Student: What is the target, and where does the binder sit on it?

Tutor: It is the protein with UniProt accession A7UA95. The site is a helical surface of aromatic and aliphatic side chains, with a few acidic ones among them.

Student: Here is the target sequence: ASLSLLSISDLVPDLQFIFFWMSNAIEILYFIQQKSPAYMQTIELMDDKAGSKESLLSATISANEEAMTILEEVIMYTFQQCVYYITKTLYVVLPGLLDCNPFGTEPSSEQCRRAAGVCVCAVCVMPEAVRRVVSVFQTTSDLLQQYQVHSEIQSQMFAYLFFFTNVSLFNQLIDKGPARGWFQRSRVLQIQASVKILLDWAKGAGHNHLAQKFFAKFCSTVTILASPPQQLSQMSWKALCAEHPSLKPVQLHRILTQYQLMAELGPLPIWQPSSEDEAYIYRTVDLLESFENH

And here is the starting design, an 81-residue minibinder: SKVRITIEVEGPPEVAEILAEVIRWLAEEAGAEEVEVRVEDGRVTITITGLSEELAKYLLELIKRLAEKYGVKVTYEIEEL

Predicted structure:
Amino acid sequence: ASLSLLSISDLVPDLQFIFFWMSNAIEILYFIQQKSPAYMQTIELMDDKAGSKESLLSATISANEEAMTILEEVIMYTFQQCVYYITKTLYVVLPGLLDCNPFGTEPSSEQCRRAAGVCVCAVCVMPEAVRRVVSVFQTTSDLLQQYQVHSEIQSQMFAYLFFFTNVSLFNQLIDKGPARGWFQRSRVLQIQASVKILLDWAKGAGHNHLAQKFFAKFCSTVTILASPPQQLSQMSWKALCAEHPSLKPVQLHRILTQYQLMAELGPLPIWQPSSEDEAYIYRTVDLLESFENH
Amino acid sequence: SKVRITIEVEGPPEVAEILAEVIRWLAEEAGAEEVEVRVEDGRVTITITGLSEELAKYLLELIKRLAEKYGVKVTYEIEEL
Repeated sequence: ASLSLLSISDLVPDLQFIFFWMSNAIEILYFIQQKSPAYMQTIELMDDKAGSKESLLSATISANEEAMTILEEVIMYTFQQCVYYITKTLYVVLPGLLDCNPFGTEPSSEQCRRAAGVCVCAVCVMPEAVRRVVSVFQTTSDLLQQYQVHSEIQSQMFAYLFFFTNVSLFNQLIDKGPARGWFQRSRVLQIQASVKILLDWAKGAGHNHLAQKFFAKFCSTVTILASPPQQLSQMSWKALCAEHPSLKPVQLHRILTQYQLMAELGPLPIWQPSSEDEAYIYRTVDLLESFENH
Repeated sequence: SKVRITIEVEGPPEVAEILAEVIRWLAEEAGAEEVEVRVEDGRVTITITGLSEELAKYLLELIKRLAEKYGVKVTYEIEEL
């Protein structure tokens, strides 16, 4: 019973029932919303006897609102159950993105070069770790489509999955990165390439805007760490904050500190935080992100 | 394998009756062959015939959670067809 589920496919039977009931509740909710005006119109056409029409209209509105509230609760509960099972799997597979090498488990880029011509053989290979993450997103998409879940609910689900991915990867990088060597430039470039594979999936699936919005903190972090020293050293603290609004000042400061260590740079005056930000930075409690934050 | 579930809801009549209507709608949307609702003096009995056992069990879990939230008591029986 303590077995962590390593594959989303093991959860599909349970998820199918949850998606089924969620979809049914959504359909009923929208049916009530569309039909309520017609029923109100029927009441309006009734002959009005002193006060009875107002009382019937008020009672009907109250009953519909209560039923819709119950349906919204069913939708919320089933949505939360879907997210719980999906993110449990995602939590297990996401750390692999930080340790895999999308550039180079293939025996020869020369074989790709000869078969496809010159310069095309620098194609990234999808490592198993990346495939496992993409499989979670793809399976979720397939289930949402199979049960014809309303597009707004689909968007909310992927928004949360990108948010969860963002927090998980950011916290792992910040917490474990120094000991694991994840701030070395060659590793950051590998991480950047792995993240690009996931972002390409999101774009192809029609979720690019959700990924841009909810996966921003980790992506900004990788962008900064992958930047050439000549380019990054020309950007002031204020410019970096403006370019990367998803990063809190304490987080940006930590990222720049790690960058300086790995690039063997001394302190740069241009990266000096404002006095307001400097005071905030001395509070380390804000460094990691919460999975439960609203 | 298809089942019949019989659900009794006890509590404030206005809450129990609205909950029963939502349960009826859910069962009908799910393809239940028959749904019967009886209302008696603060007690509502819902009989749902023709859902698979797996669907019925999850529906019962949903109903139990709603009952807790809205302050009604729910008991049920499952019968194989």

How do they fit together?

Tutor: Every structure and every effect on binding here comes from computational prediction, with nothing measured. The binder's first helix lays Ile18, Val22, Trp25 and Leu26 across a patch that includes target Ile28, Ala67 and Ile70. On its second helix, Leu55, Tyr58, Leu59 and Leu62 gather around target Trp21, while Lys69 forms a salt bridge with target Glu73.

Student: The first candidate combines E29L, E61I and R65L. Does that improve or worsen binding?

Tutor: It is predicted to worsen it greatly. In the starting design, binder Glu29 rests against target Asn24 and Ile28, while Arg65 lies on target Tyr77 and Glu61 just grazes it. After the swaps the binder cannot be placed reliably, so there are no new contacts to explain the loss. Making these polar positions greasy all at once does not help, and the start remains the working design.

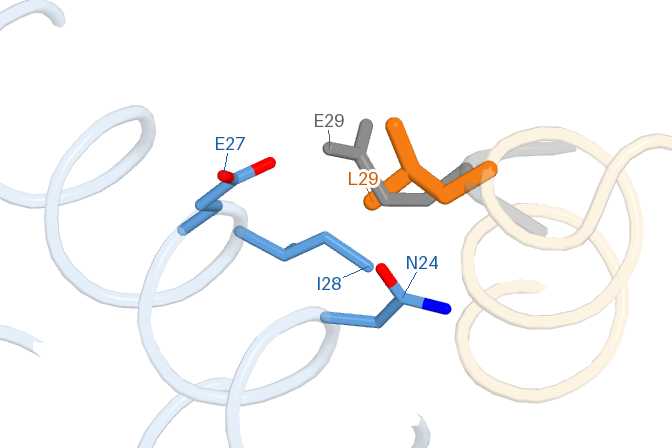
E29L beside target Asn24, Glu27 and Ile28, with the old side chain in gray, the new one in orange and target residues in blue. In every panel, a dashed line is a polar contact in that particular model; the text counts only contacts that most of the models share.

Student: Is it a worse binder after I18L and L55M than the working design is?

Tutor: Yes, it is expected to bind far worse. Binder Ile18 originally touches target Glu66 and Ala67, and Leu55 sits among target Phe17, Phe20 and Trp21. Both swaps keep the hydrophobic character but change the shape, and no trustworthy arrangement emerges. This pair alone cannot show which is responsible, and neither is kept.

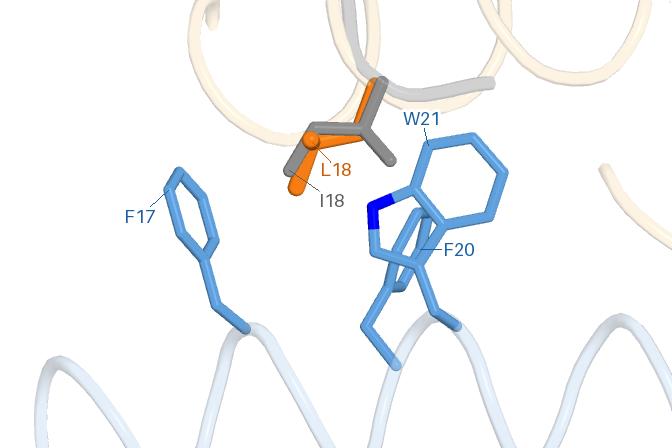
I18L, with the old binder laid onto the new pose and target Phe17, Phe20 and Trp21 drawn.

Student: Is the variant with E61M and R65Y worse at binding than the working design?

Tutor: No, it is predicted to be far better. On the second helix, Met61 now lies against target Tyr77, which the glutamate hardly reaches. Tyr65 keeps the arginine's contact with that ring and adds a hydrogen bond to target Glu73. Elsewhere, binder Tyr58 leaves target Trp21 and Thr78 to hydrogen-bond with Asp14, and the backbone of binder Leu55 gains a hydrogen bond to target Trp21.

Tyrosine plausibly suits position 65 because it offers a ring to an aromatic neighbour and a hydroxyl to an acidic one, though the swaps arrive together and share the credit. This becomes the working design.

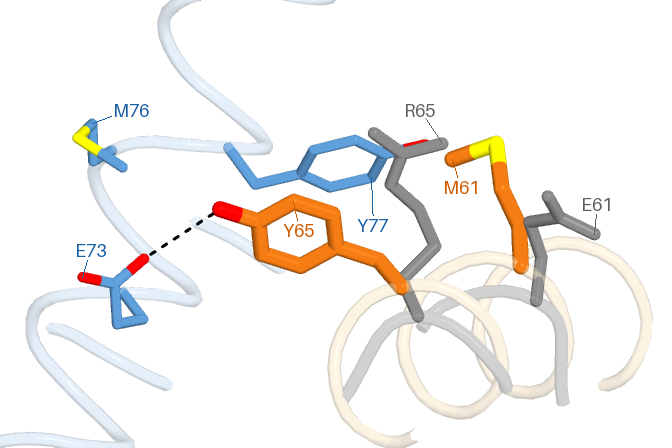
R65Y and E61M with target Glu73, Met76 and Tyr77.

Student: After E21Q and E54R, does the binder hold the target more or less avidly?

Tutor: Apparently neither; predicted binding looks unchanged. Binder position 21 has no lasting contact with the target as either residue. Arg54, on the second helix, touches target Phe17 as the glutamate does, and adds a salt bridge to target Asp14. An exposed charge pair may gain little over contact with water. The working design stays as it is.

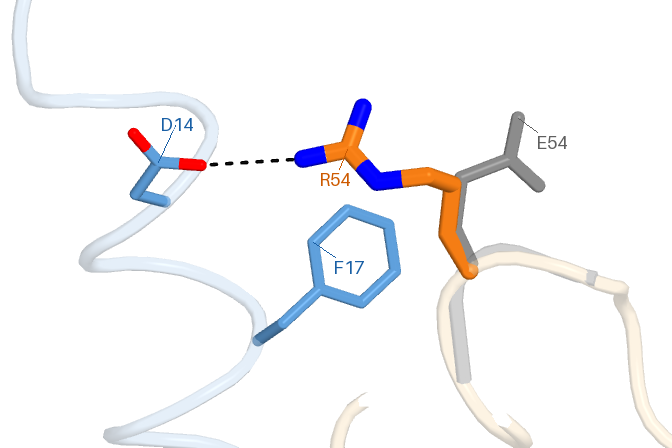
E54R with target Asp14 and Phe17.

Student: Sort the candidate with L55M, M61E and Y65L into a bin: stronger binder, weaker binder, or no change.

Tutor: Weaker binder, by a wide predicted margin, so it is dropped. Its placement is too uncertain to read contacts from. Leucine at 65 cannot make the tyrosine's hydrogen bond to target Glu73, and glutamate at 61 puts a charge where methionine meets target Tyr77. Those are plausible costs, but position 55 changes too.

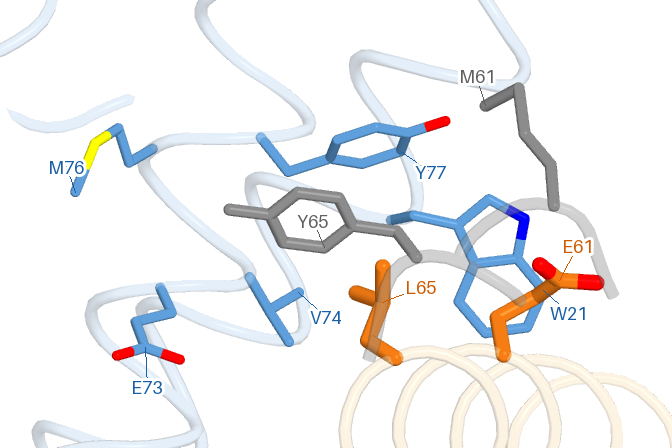
Y65L and M61E with target Trp21, Glu73, Val74, Met76 and Tyr77.

Student: Can you tell me whether E54R with L59F improves or worsens binding?

Tutor: Neither; it looks neutral in the prediction. Binder Arg54 stays against target Phe17, this time without a salt bridge, and Phe59 takes over the leucine's contact with target Trp21. Meanwhile binder Met61 slips off target Tyr77, and binder Leu62 off target Trp21. The pair is not adopted.

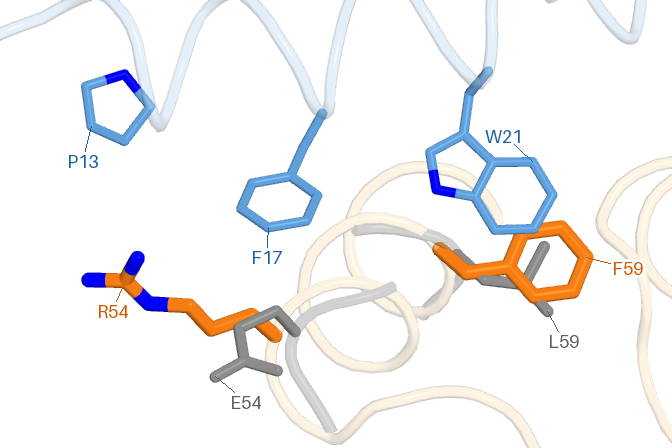
E54R and L59F with target Pro13, Phe17 and Trp21.

Student: Is it a worse binder after L55F, M61E and Y65R?

Tutor: Yes, its computed binding is far worse, and the working design stands. No dependable complex is predicted. Positions 61 and 65 revert to their starting residues, undoing the earlier gain near target Glu73 and Tyr77, which could account for much of the drop. Phenylalanine may also crowd the space that binder Leu55 fills beside target Phe17, Phe20 and Trp21, but that is conjecture.

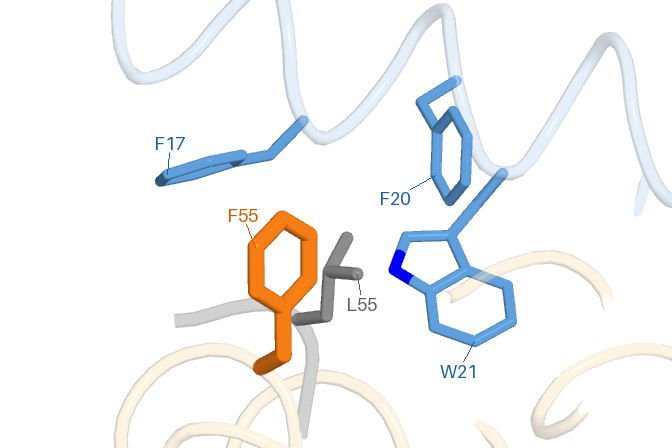
L55F with target Phe17, Phe20 and Trp21.

Student: Is the variant with E21Q and L59F worse at binding than the working design?

Tutor: No, it is modelled as slightly better. Binder Gln21, like the glutamate, makes no steady contact, while Phe59 replaces leucine against target Trp21. Binder Trp25 picks up target Ile43, and binder Tyr58 returns to target Trp21, giving up Asp14 and Phe17. Ring-to-ring packing is an appealing explanation, but neither swap appears alone. Both go into the working design.

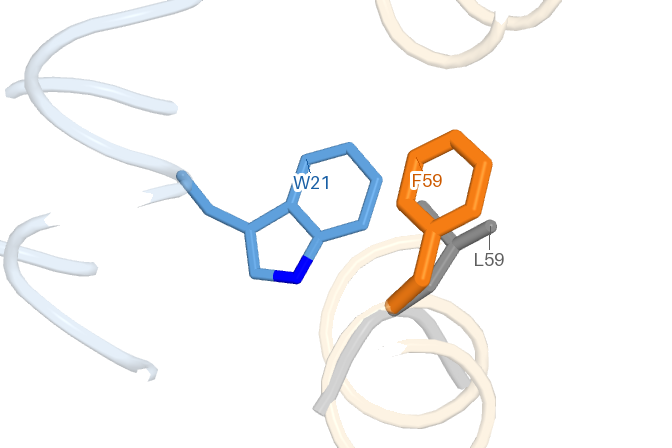
L59F with target Trp21.

Student: After E54R alone, does it bind more or less avidly?

Tutor: A little less avidly, the prediction suggests. Arginine keeps the contact with target Phe17 and again bridges to Asp14, but the hydrogen bond between binder Leu55's backbone and target Trp21 disappears, as does binder Trp25's contact with target Ile43. No candidate carrying Arg54 comes out ahead, so whatever it gains may be offset elsewhere. Glu54 stays.

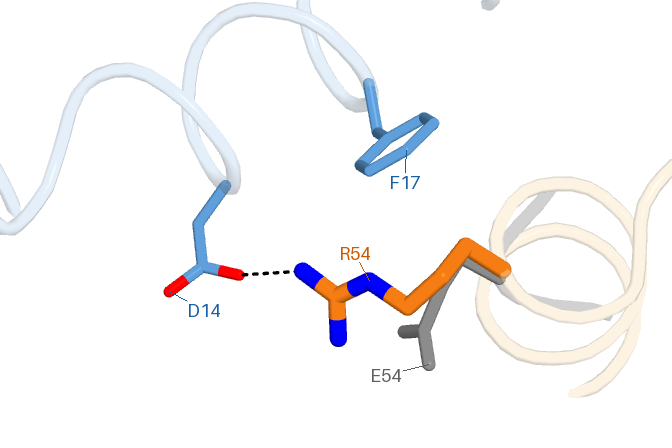
E54R with target Asp14 and Phe17.

Student: Which bin does L55M alone belong in: stronger, weaker, or no change?

Tutor: No change, as computed. Methionine lies against target Phe17 and Phe20 as leucine does, although the backbone hydrogen bond to target Trp21 is lost. A flexible hydrophobic chain of similar size seems acceptable here. That points toward the accompanying swaps in the earlier losses involving L55M, including I18L, though the backgrounds differ. The working design keeps Leu55.

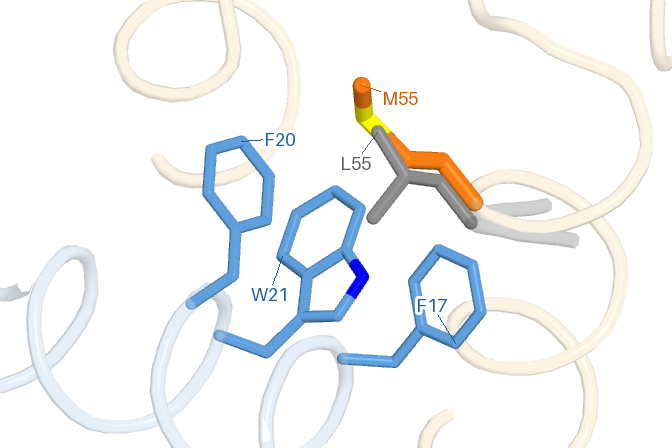
L55M with target Phe17, Phe20 and Trp21.

Student: Does L55M together with M61Q improve or worsen binding?

Tutor: Neither; the predicted effect is neutral. Binder Met55 again meets target Phe17 and Phe20, now with the backbone hydrogen bond intact. In the working design Met61 only brushes target Tyr77 and Gln81, and Gln61 likewise brushes Tyr77. Since L55M alone is neutral, methionine at 61 looks dispensable, hinting that Tyr65 supplies more of their joint gain. Neither swap is carried forward.

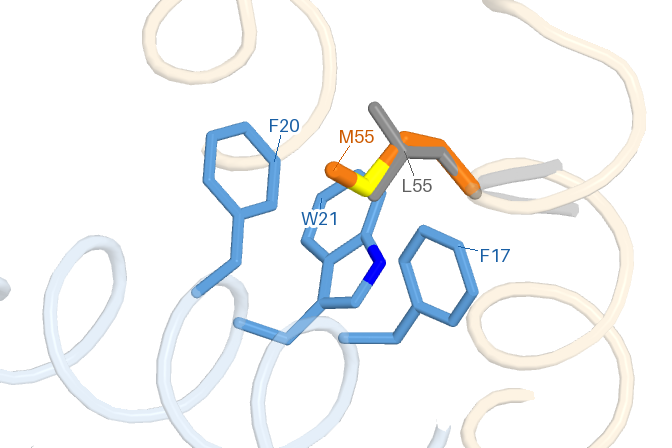
L55M in this candidate, with target Phe17, Phe20 and Trp21.

Student: Is it a worse binder after I18W, Q21T and W25I?

Tutor: No, it is expected to bind about the same. On the first helix, Ile18 reaches target Ala63, Glu66 and Ala67, whereas Trp18 touches only Glu66. Binder Trp25 spans target Ile28, Ile32, Ile43 and Ala67, whereas Ile25 retains only Ile28. Binder position 21 still has no steady partner. The contacts do not explain why so little changes, and the working design is retained.

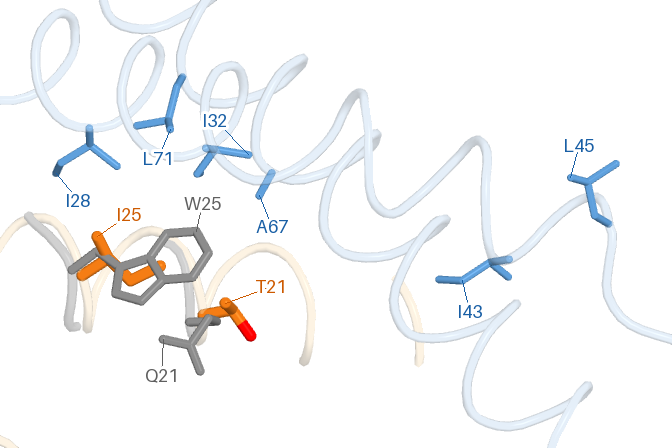
W25I and Q21T with target Ile28, Ile32, Ile43, Leu45, Ala67 and Leu71.

Student: Is the variant with L19I and L62I worse at binding the target?

Tutor: No, it is predicted to be slightly better. Binder Ile62 keeps the leucine's contacts with target Trp21, Tyr77 and Thr78 and adds Val74. On the first helix, Ile19 only skims target Ile70, which Leu19 presses against, but binder Ile18 now reaches it. Binder Tyr58 again trades target Trp21 for a hydrogen bond to Asp14. Isoleucine branches nearer the backbone and may fit this surface more snugly, though the swaps cannot be separated. Both join the working design.

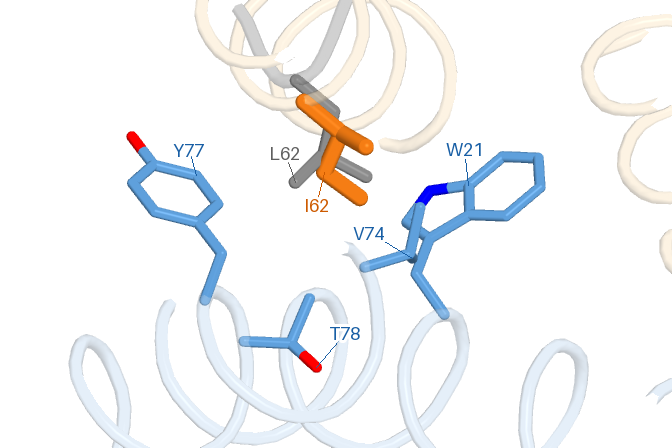
L62I with target Trp21, Val74, Tyr77 and Thr78.

Student: After W25R, does it bind more or less avidly?

Tutor: Much less avidly, by the prediction. Binder Trp25 covers target Ile28, Ile32, Ala67 and Leu71, while arginine reaches only Ile28. The salt bridge from binder Lys69 to target Glu73 also goes. Isoleucine at 25 has similarly reduced contact yet is tolerated, albeit alongside other swaps, so the likelier problem is a charge on a hydrophobic patch. Trp25 stays.

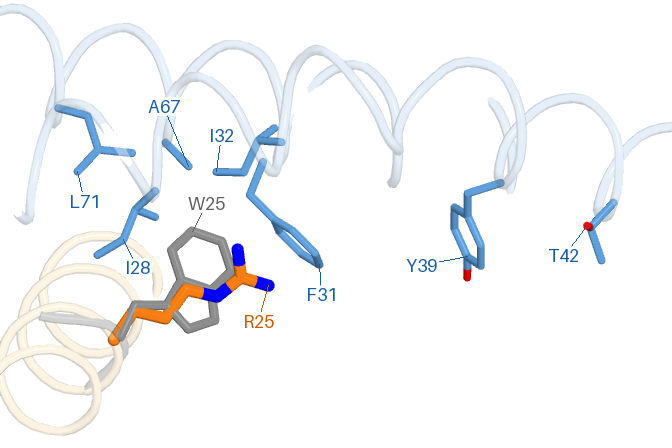
W25R with target Ile28, Phe31, Ile32, Tyr39, Thr42, Ala67 and Leu71.

Student: Which design comes out best overall?

Tutor: The one carrying L19I, E21Q, L59F, E61M, L62I and R65Y, which is predicted to bind far better than the start, with a confidently modelled interface. Its sequence is: SKVRITIEVEGPPEVAEIIAQVIRWLAEEAGAEEVEVRVEDGRVTITITGLSEELAKYFLMIIKYLAEKYGVKVTYEIEEL

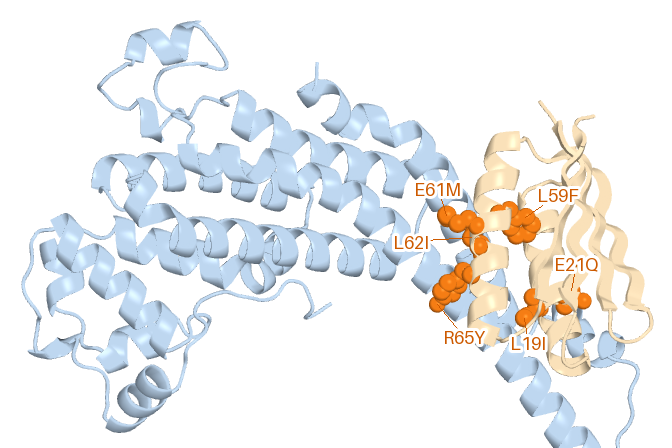
The whole final complex, with the target in pale blue, the binder in pale orange and side chains that differ from the start as orange spheres.

Student: So what does this target want from a binder?

Tutor: The predictions favor a hydrophobic face spread over both helices, with polar contacts at its edges. On the first helix, binder Ile18, Val22, Trp25 and Leu26 cover the patch around target Ile28, Ala67, Ile70 and Leu71. On the second, they favor leucine or methionine at 55 against target Phe17 and Phe20, and hydrophobic residues at 59 and 62 against target Trp21, perhaps with a small edge for phenylalanine and isoleucine respectively.

The largest predicted gain comes with binder Tyr65 and Met61 beside target Glu73 and Tyr77, although 61 also tolerates glutamine. Binder Tyr58 and Lys69 provide polar links to target Asp14 and Glu73 respectively. The predictions argue against arginine at 25, against giving up Tyr65 and Met61 together, and against making 29, 61 and 65 all aliphatic, and they show no reward for an extra salt bridge from position 54.